# Side chains at an interface: a nanobody and an N-acetyltransferase domain

The starting design was a 119-residue nanobody (VHH) directed at an N-acetyltransferase domain-containing protein from Neisseriaceae.

Target sequence: MSEKIILPVLSLGGVRLEPLDVHHETGLREAVCDGEVWKLGVTSAPHPDRVADYIGTALATRLAFAVVDEEAGRVVGTTAYYHFEPQIPRLDIGFTWYAASARRTRINTCCKIMLLDSAFDVLACRCVGWRTDILNLASQRAIERLGAEKDGVLRMHMLRKDGSVRDTVVYSMLREDWCKNREILTGRLAGYGVQV

Starting nanobody: QVQLVESGGGLVQAGGSLRLSCAASGYTSSLKFRGWYRQAPGKERELVAGITLDIGITYYADSVKGRFTISRDNAKNTVYLQMNSLKPEDTAVYYCAAAKKRIAVPDYWGQGTQVTVSS

Structure prediction before any mutation:
């Protein structure tokens, strides 16, 4: 059975999500160098010399977007849908990282609104999930602030880069919860000065 | 209860431009999404461009990125599709659509306007 999904181009608040492609290599290299993002232990961001391989892996294994800051005119990161289960339907959001200068701005909030609207309203998902390291408290708090619920912890789930064993926290959001959570997230855009 | 009326279609040479308009009337306050779909002969209807009416998220098919622009005039209850750099592959009947809840299941459709791009 073919499960091919063609990703759209999405825009909100001067932020564009567009399907990741090989031509994003230079922009992603510049983005990952902004704050040396690859050196963060909990991120999937590639070393600048490995960006082409990173894109190849992303195209082979997930439904990835480039994140473009339209006001600055540059790529500022990447995010993806993965684990798409068409029979439910559901998917997970992850593989998200941003250039340091794009953090604590409207960028992440705009991306989450666009990704969740697309997942629930275009792809007709009934559920969206997230997974994060149990040691990554910042990521856990960020996911919970979206209105997601903790489903549990996968014990001894995988190896970290340093060889230690990671427990993974699993979160989800149901389609029926999105209307309220969307309103909360949209309110946060006003705090960044985004006119909507 | 909502009527959608398209205009602006026609015949155009490759590389040319057209602007489609879709005026909505009736009980429009319940609408959350307006969009343009197209259907080429022998193909399924596909979403080409759309916009959410509360915060203005725009959607585009990747095949029209950079060439098509959706916009709206809320005072006139009208959405527009500016189509530039048209290609023969853009030949289709274009339908205006509106939804109260979900983009994938529009509640209202226009009757369609033909766009033909000749080489």

Residues are numbered sequentially along each chain, without an antibody numbering scheme. Every structure was computed, and the effect of each sequence change was inferred from the predicted interface, with nothing measured.

The nanobody lay along a target strand, with backbone hydrogen bonds from its Thr58 and Tyr60 to the target's Ser11 and Val9. In CDR2, Ile55, Ile57 and Tyr59 rested on a largely nonpolar surface including target Leu10, Leu12 and Val122, while Asp54 formed a salt bridge with target Arg182. In CDR3, Ile103 and Ala104 met the target's helical Asp121 and Val122.

Each round altered the best design so far, called the template, and was compared with it.

## Round 1: T58K

The predicted outcome of T58K for engagement of the target was an improvement. This CDR2 position hydrogen-bonded to target Ser11 through its backbone, both as threonine and as lysine. Elsewhere, the binder's Ala104 lost its backbone bond to target Asp121. These contacts did not explain the gain. Lys58 entered the template.

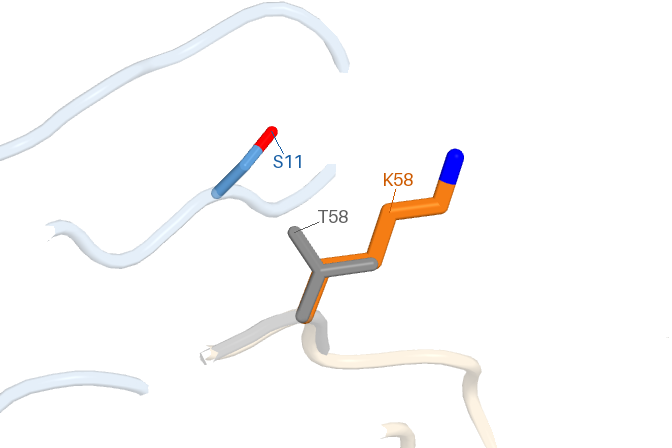
T58K beside target Ser11, with the old side chain gray, the new one orange and the target blue. These views use one predicted model apiece and draw its polar contacts as dashes; the discussion ignores those that don't recur across predictions.

## Round 2: G56R, I57S, R102V

Swapping in G56R, I57S and R102V was predicted to leave a far weaker binder, with no reliable placement on the target. In the template, CDR2's Ile57 lay against target Leu12 and Asp117, while Gly56 and CDR3's Arg102 only grazed the surface. Serine may have removed useful nonpolar bulk, or arginine may have crowded the glycine site, but the effects could not be separated.

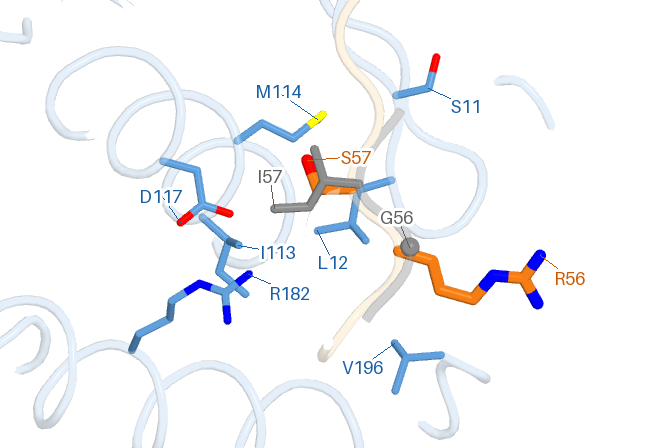
I57S and G56R near target Ser11, Leu12 and Asp117.

## Round 3: D54Y, R102G, I103S

In the mutant carrying D54Y, R102G and I103S, predicted binding was greatly diminished. Tyr54 packed against and hydrogen-bonded to target Asp117 and Arg182, but gave up the aspartate's salt bridge to Arg182. In CDR3, Gly102 made no lasting contact, and Ser103 merely brushed target Asp121, where isoleucine had covered both Asp121 and Val122. The extra CDR2 contacts apparently could not offset the combined losses.

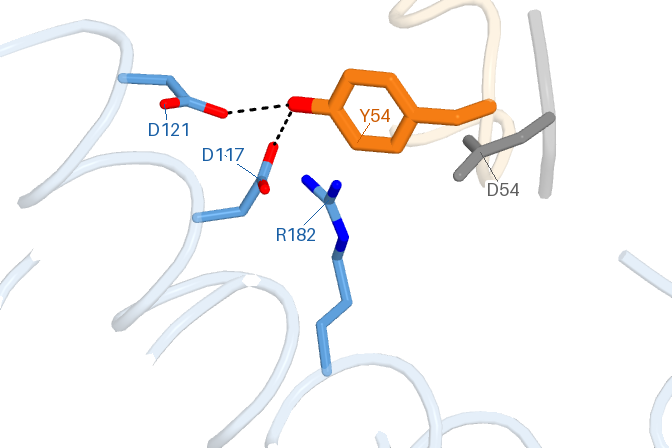
D54Y with target Asp117, Asp121 and Arg182.

## Round 4: T52D, D54G, G56L

The computed outcome of T52D, D54G and G56L was a large loss, and the complex could not be modelled with confidence. Together these CDR2 substitutions removed the salt bridge to target Arg182, put a negative charge where Thr52 had skimmed the acidic target Asp117, and replaced a glycine with a bulky residue. Any of these could have contributed.

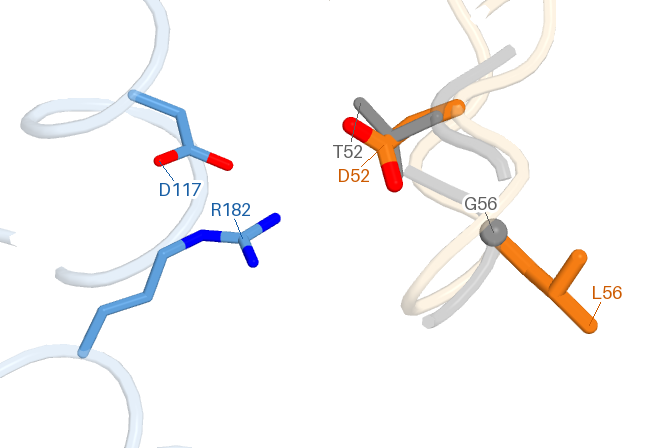
G56L and T52D with target Asp117 and Arg182.

## Round 5: G56Y, R102L, A104P

Introducing G56Y, R102L and A104P was expected to weaken binding severely. No dependable pose emerged, although all three original residues had touched the target only lightly. Proline constrains the backbone and lacks an amide hydrogen, which might have disturbed CDR3 beside target Asp121 and Val122. The loss of Gly56 in CDR2 was another possible cause.

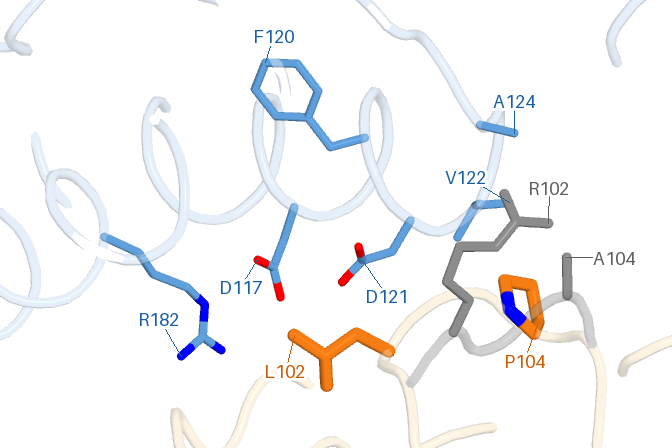
R102L and A104P, laid onto the template's pose, near target Phe120, Asp121 and Val122.

## Round 6: Y59T

For mutant Y59T, modelled binding was diminished. The CDR2 tyrosine had spanned Leu10 on the target's strand and Val122 on its helix. Threonine kept Leu10 and touched Pro8, but no longer reached Val122. The binder's Arg102 gained salt bridges to target Asp117 and Asp121, yet the design still fell behind. This suggested that the ring's reach from strand to helix mattered, and Tyr59 stayed.

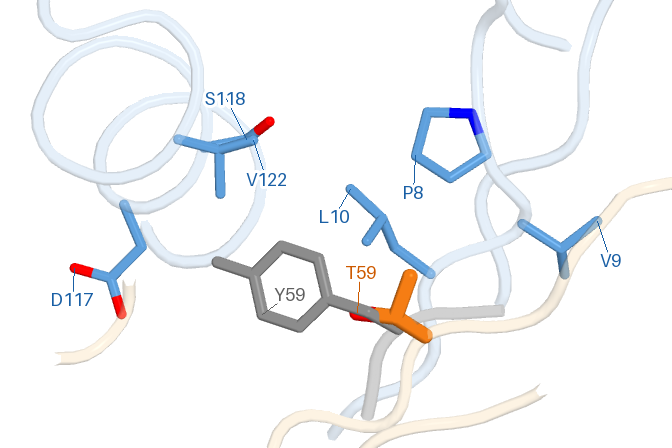
Y59T among target Pro8, Leu10 and Val122.

## Round 7: I57L

The predicted result of I57L was better engagement of the target. Leucine retained this CDR2 position's contacts with target Leu12 and Asp117 and added the helical Ile113 and Met114. The two side chains are isomers, but leucine branches farther from the backbone, which probably suited this nonpolar recess. The gain came despite the loss of binder Ile55's contact with target Arg182 and binder Lys65's salt bridge to target Glu18. Leu57 joined Lys58 in the template.

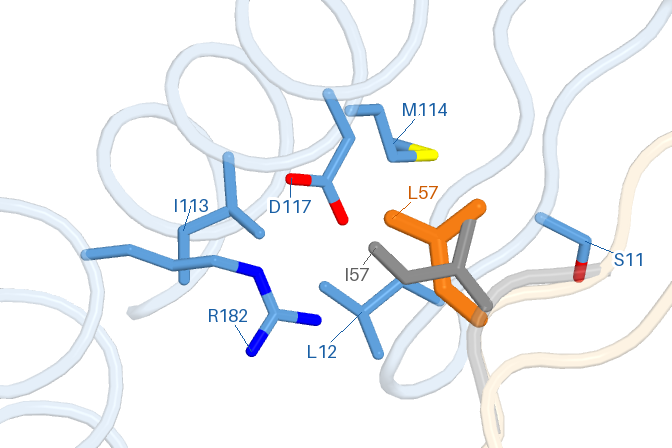
I57L against target Leu12, Ile113, Met114 and Asp117.

## Round 8: L57M

Swapping in L57M was predicted to leave an about equally good binder. Methionine preserved the contacts with target Leu12, Met114 and Asp117 and exchanged Ile113 for Leu10. A flexible nonpolar chain of similar size seemed to fill the recess comparably. With no clear advantage to the change, the template kept leucine.

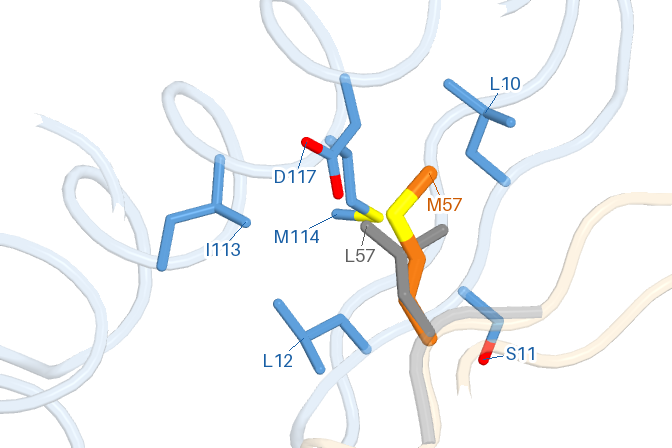
L57M near target Leu10, Leu12, Ile113 and Met114.

## Round 9: I55L

In mutant I55L, computed binding was reduced. Both side chains at this CDR2 position lay against target Thr186 and Val196, but leucine touched Ile113 in place of Leu12. Isoleucine's shape may have been better for reaching the strand. The exchange favored at position 57 thus did not transfer to position 55, and Ile55 remained.

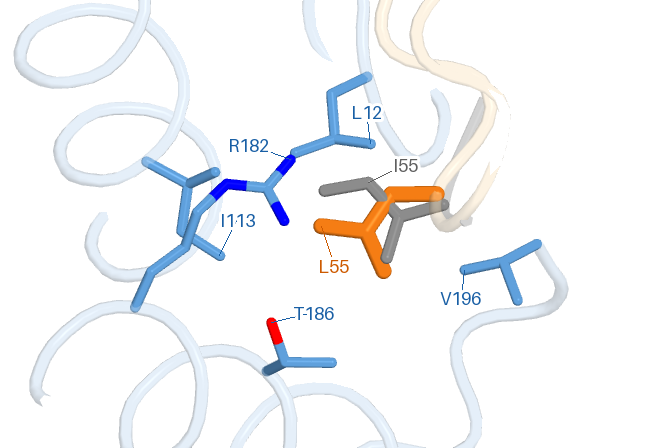
I55L with target Leu12, Ile113, Thr186 and Val196.

## Round 10: K58F

The modelled outcome of K58F was a large loss, leaving the nanobody without a credible pose. Lys58 had bonded to target Ser11 through its backbone, which phenylalanine could in principle also have done. The result suggested that a backbone contact does not make the side chain irrelevant: a rigid ring may have interfered with the strand pairing.

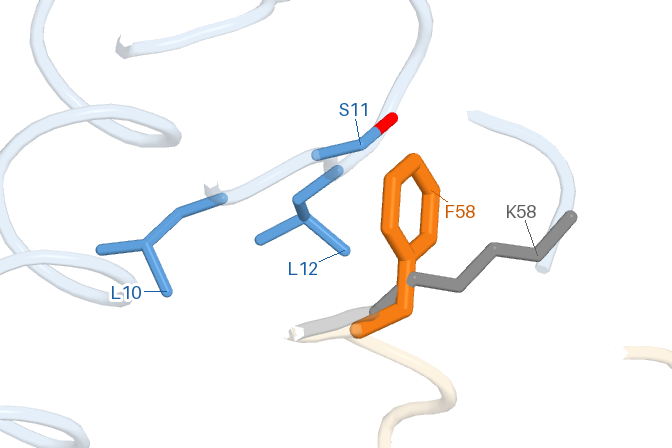
K58F, laid onto the template's pose, beside target Leu10, Ser11 and Leu12.

## Round 11: L57Y

Substituting L57Y was predicted to give a far weaker binder, and its position on the target was uncertain. Leucine had nestled among target Leu12, Ile113, Met114 and Asp117. Since isoleucine, leucine and methionine had all been accommodated, tyrosine's broad ring and polar tip probably exceeded what the recess could accept.

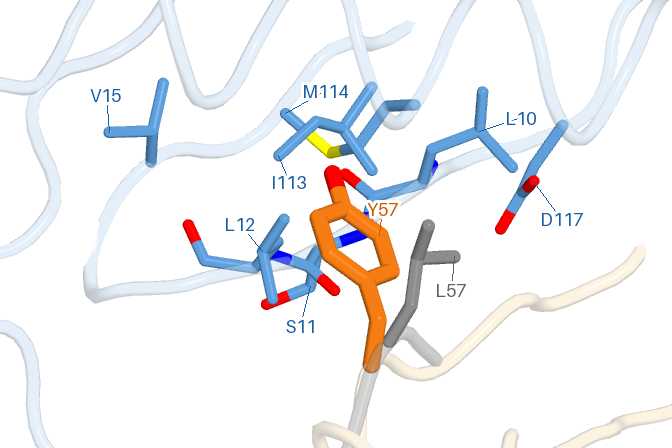
L57Y, laid onto the template's pose, among target Leu12, Ile113, Met114 and Asp117.

## Round 12: K58Y

For mutant K58Y, predicted binding fell sharply. The nanobody shifted, and position 58 lost its backbone bond to target Ser11 without finding another stable contact. In CDR3, Ile103 came away from target Asp121, and Ala104 from Val122. Taken with K58F, this suggested that aromatic rings suited the strand edge poorly, whereas threonine and lysine allowed the pairing.

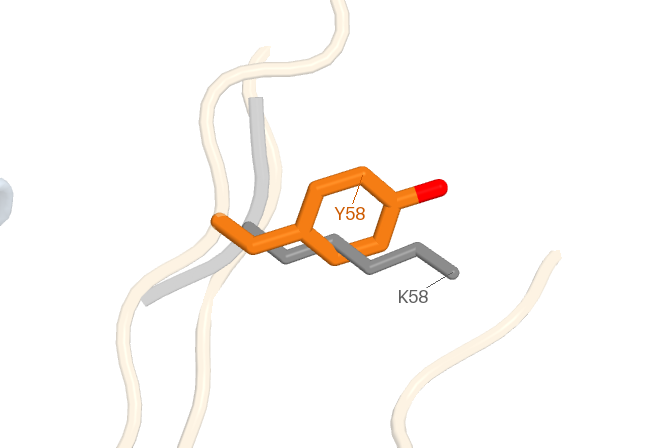
K58Y, with the template binder laid onto the new pose and no target residue close enough to be drawn.

## Round 13: G56Y

The computed effect of G56Y alone was a large loss of engagement, with no trustworthy complex. Gly56 had only brushed target Ser11 and Leu12, so it probably mattered by taking little room or by permitting a particular CDR2 turn. This substitution could by itself have accounted for round 5. It also made the arginine and leucine placed here in rounds 2 and 4 suspect, without isolating them.

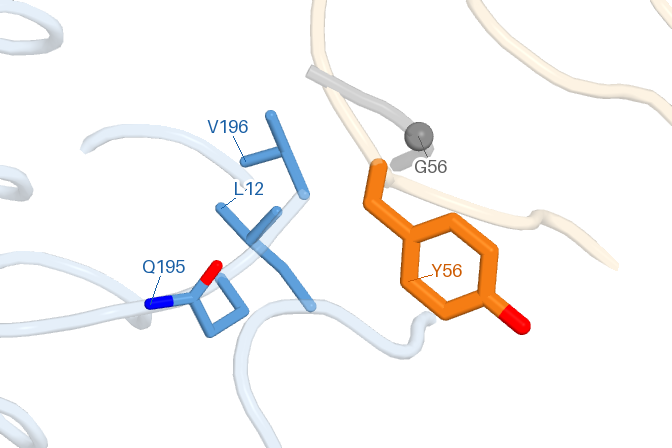
G56Y, laid onto the template's pose, near target Leu12, Gln195 and Val196.

## Round 14: D54N, R102W, I103D

Swapping in D54N, R102W and I103D was expected to leave a far weaker binder, and no convincing pose was found. Asn54 lacked the charge for the salt bridge to target Arg182. Asp103 brought a negative charge where isoleucine had rested on target Asp121 and Val122. Trp102 removed a positive charge near target Arg175 but added considerable bulk. Their individual shares in the loss were unresolved.

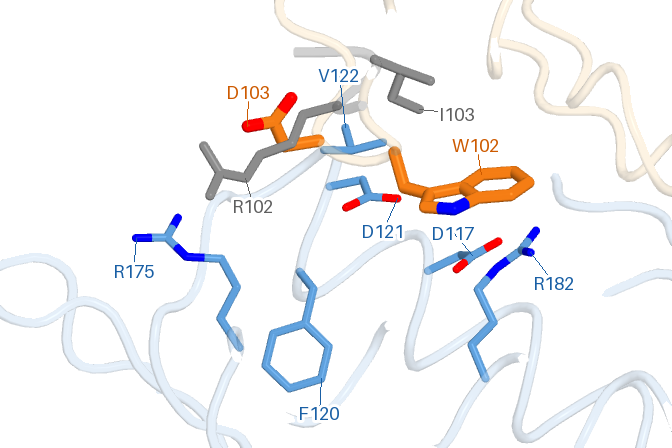
R102W and I103D, laid onto the template's pose, near target Asp121, Val122 and Arg175.

## Round 15: F33Y, R34M, K101R

In the mutant carrying F33Y, R34M and K101R, predicted binding was enhanced. In CDR1, Phe33 had made no persistent contact, whereas Tyr33 packed against target Asp121 and hydrogen-bonded to it. The neighboring binder Lys32 gained a salt bridge to the same aspartate, while also lying against the like-charged target Arg182. Position 34 stayed out of contact, and CDR3's position 101 still only grazed Asp121.

Binder Ile103 lost its packing on Asp121, and binder Asp62 left target Pro19. Recruiting CDR1 plausibly outweighed these losses, although no substitution was tested alone. All three were carried forward.

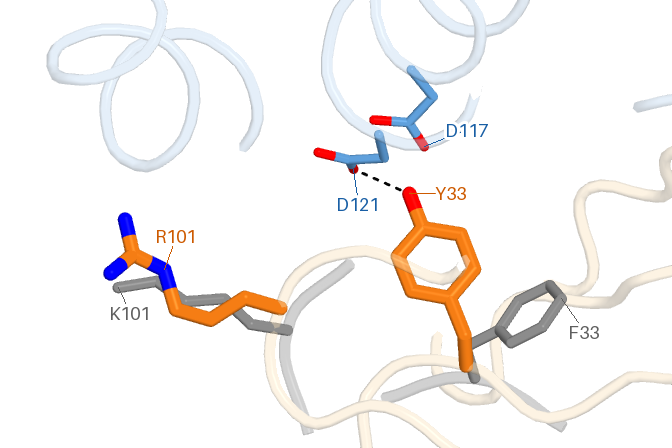
F33Y and K101R with target Asp117 and Asp121.

## Round 16: K32Y

The predicted outcome of K32Y for engagement of the target was a loss. Tyrosine hydrogen-bonded to target Asp117 and Asp121, but the lysine's salt bridge was gone, and neighboring Tyr33 lost its hold on Asp121. Binder Ile103 and Asp62 regained their earlier contacts without rescuing the design. A positive charge seemed to suit this acidic patch better, even with target Arg182 nearby, so Lys32 was kept.

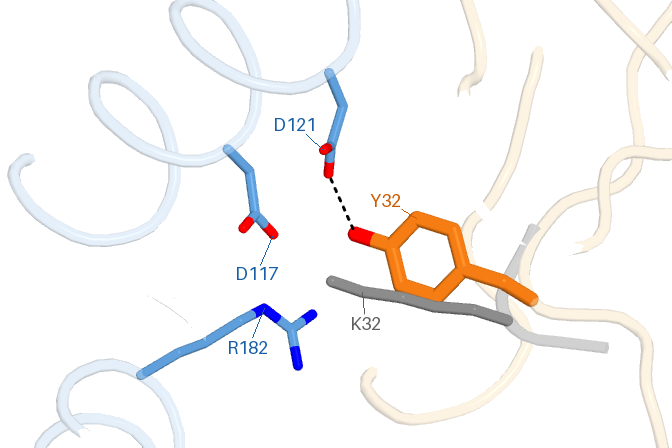
K32Y with target Asp117, Asp121 and Arg182.

## The resulting design

The best design came from round 15 and carried F33Y, R34M, I57L, T58K and K101R. Its interface was modelled with confidence, and it was predicted to bind far better than the starting nanobody.

Final nanobody: QVQLVESGGGLVQAGGSLRLSCAASGYTSSLKYMGWYRQAPGKERELVAGITLDIGLKYYADSVKGRFTISRDNAKNTVYLQMNSLKPEDTAVYYCAAAKRRIAVPDYWGQGTQVTVSS

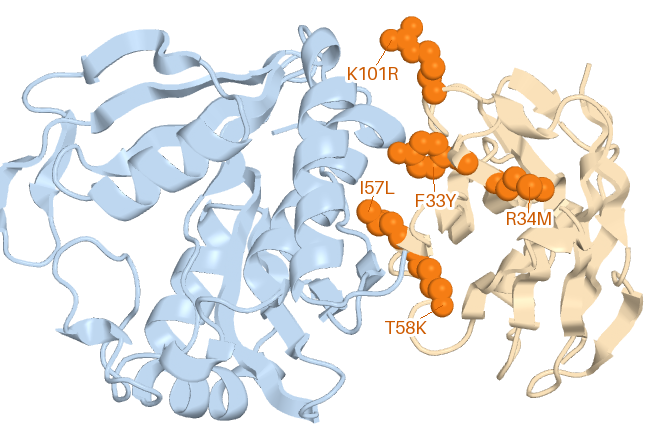
The final complex, with the target pale blue, the binder pale orange and the side chains that differ from the start as orange spheres.

## What this target wants from a binder

The predictions favored backbone pairing of binder positions 58 and 60 with target Ser11 and Val9, with lysine preferred at 58. Around this pairing they favored closely fitted packing: isoleucine at 55 against target Leu12, Thr186 and Val196, leucine or methionine at 57 against Leu12 and Met114, and tyrosine at 59 spanning Leu10 and Val122.

At the target's acidic Asp121, the favored arrangement was a positive charge from binder Lys32 and a hydrogen bond from Tyr33. It also retained Asp54 opposite target Arg182, and Ile103 and Ala104 against target Val122 with backbone bonds to Asp121, though these three positions were only ever changed in combinations.

The predictions argued most strongly against aromatic rings at binder positions 56, 57 and 58, and every design that replaced Gly56 fared far worse. They also disfavored threonine at 59, leucine at 55 and tyrosine at 32.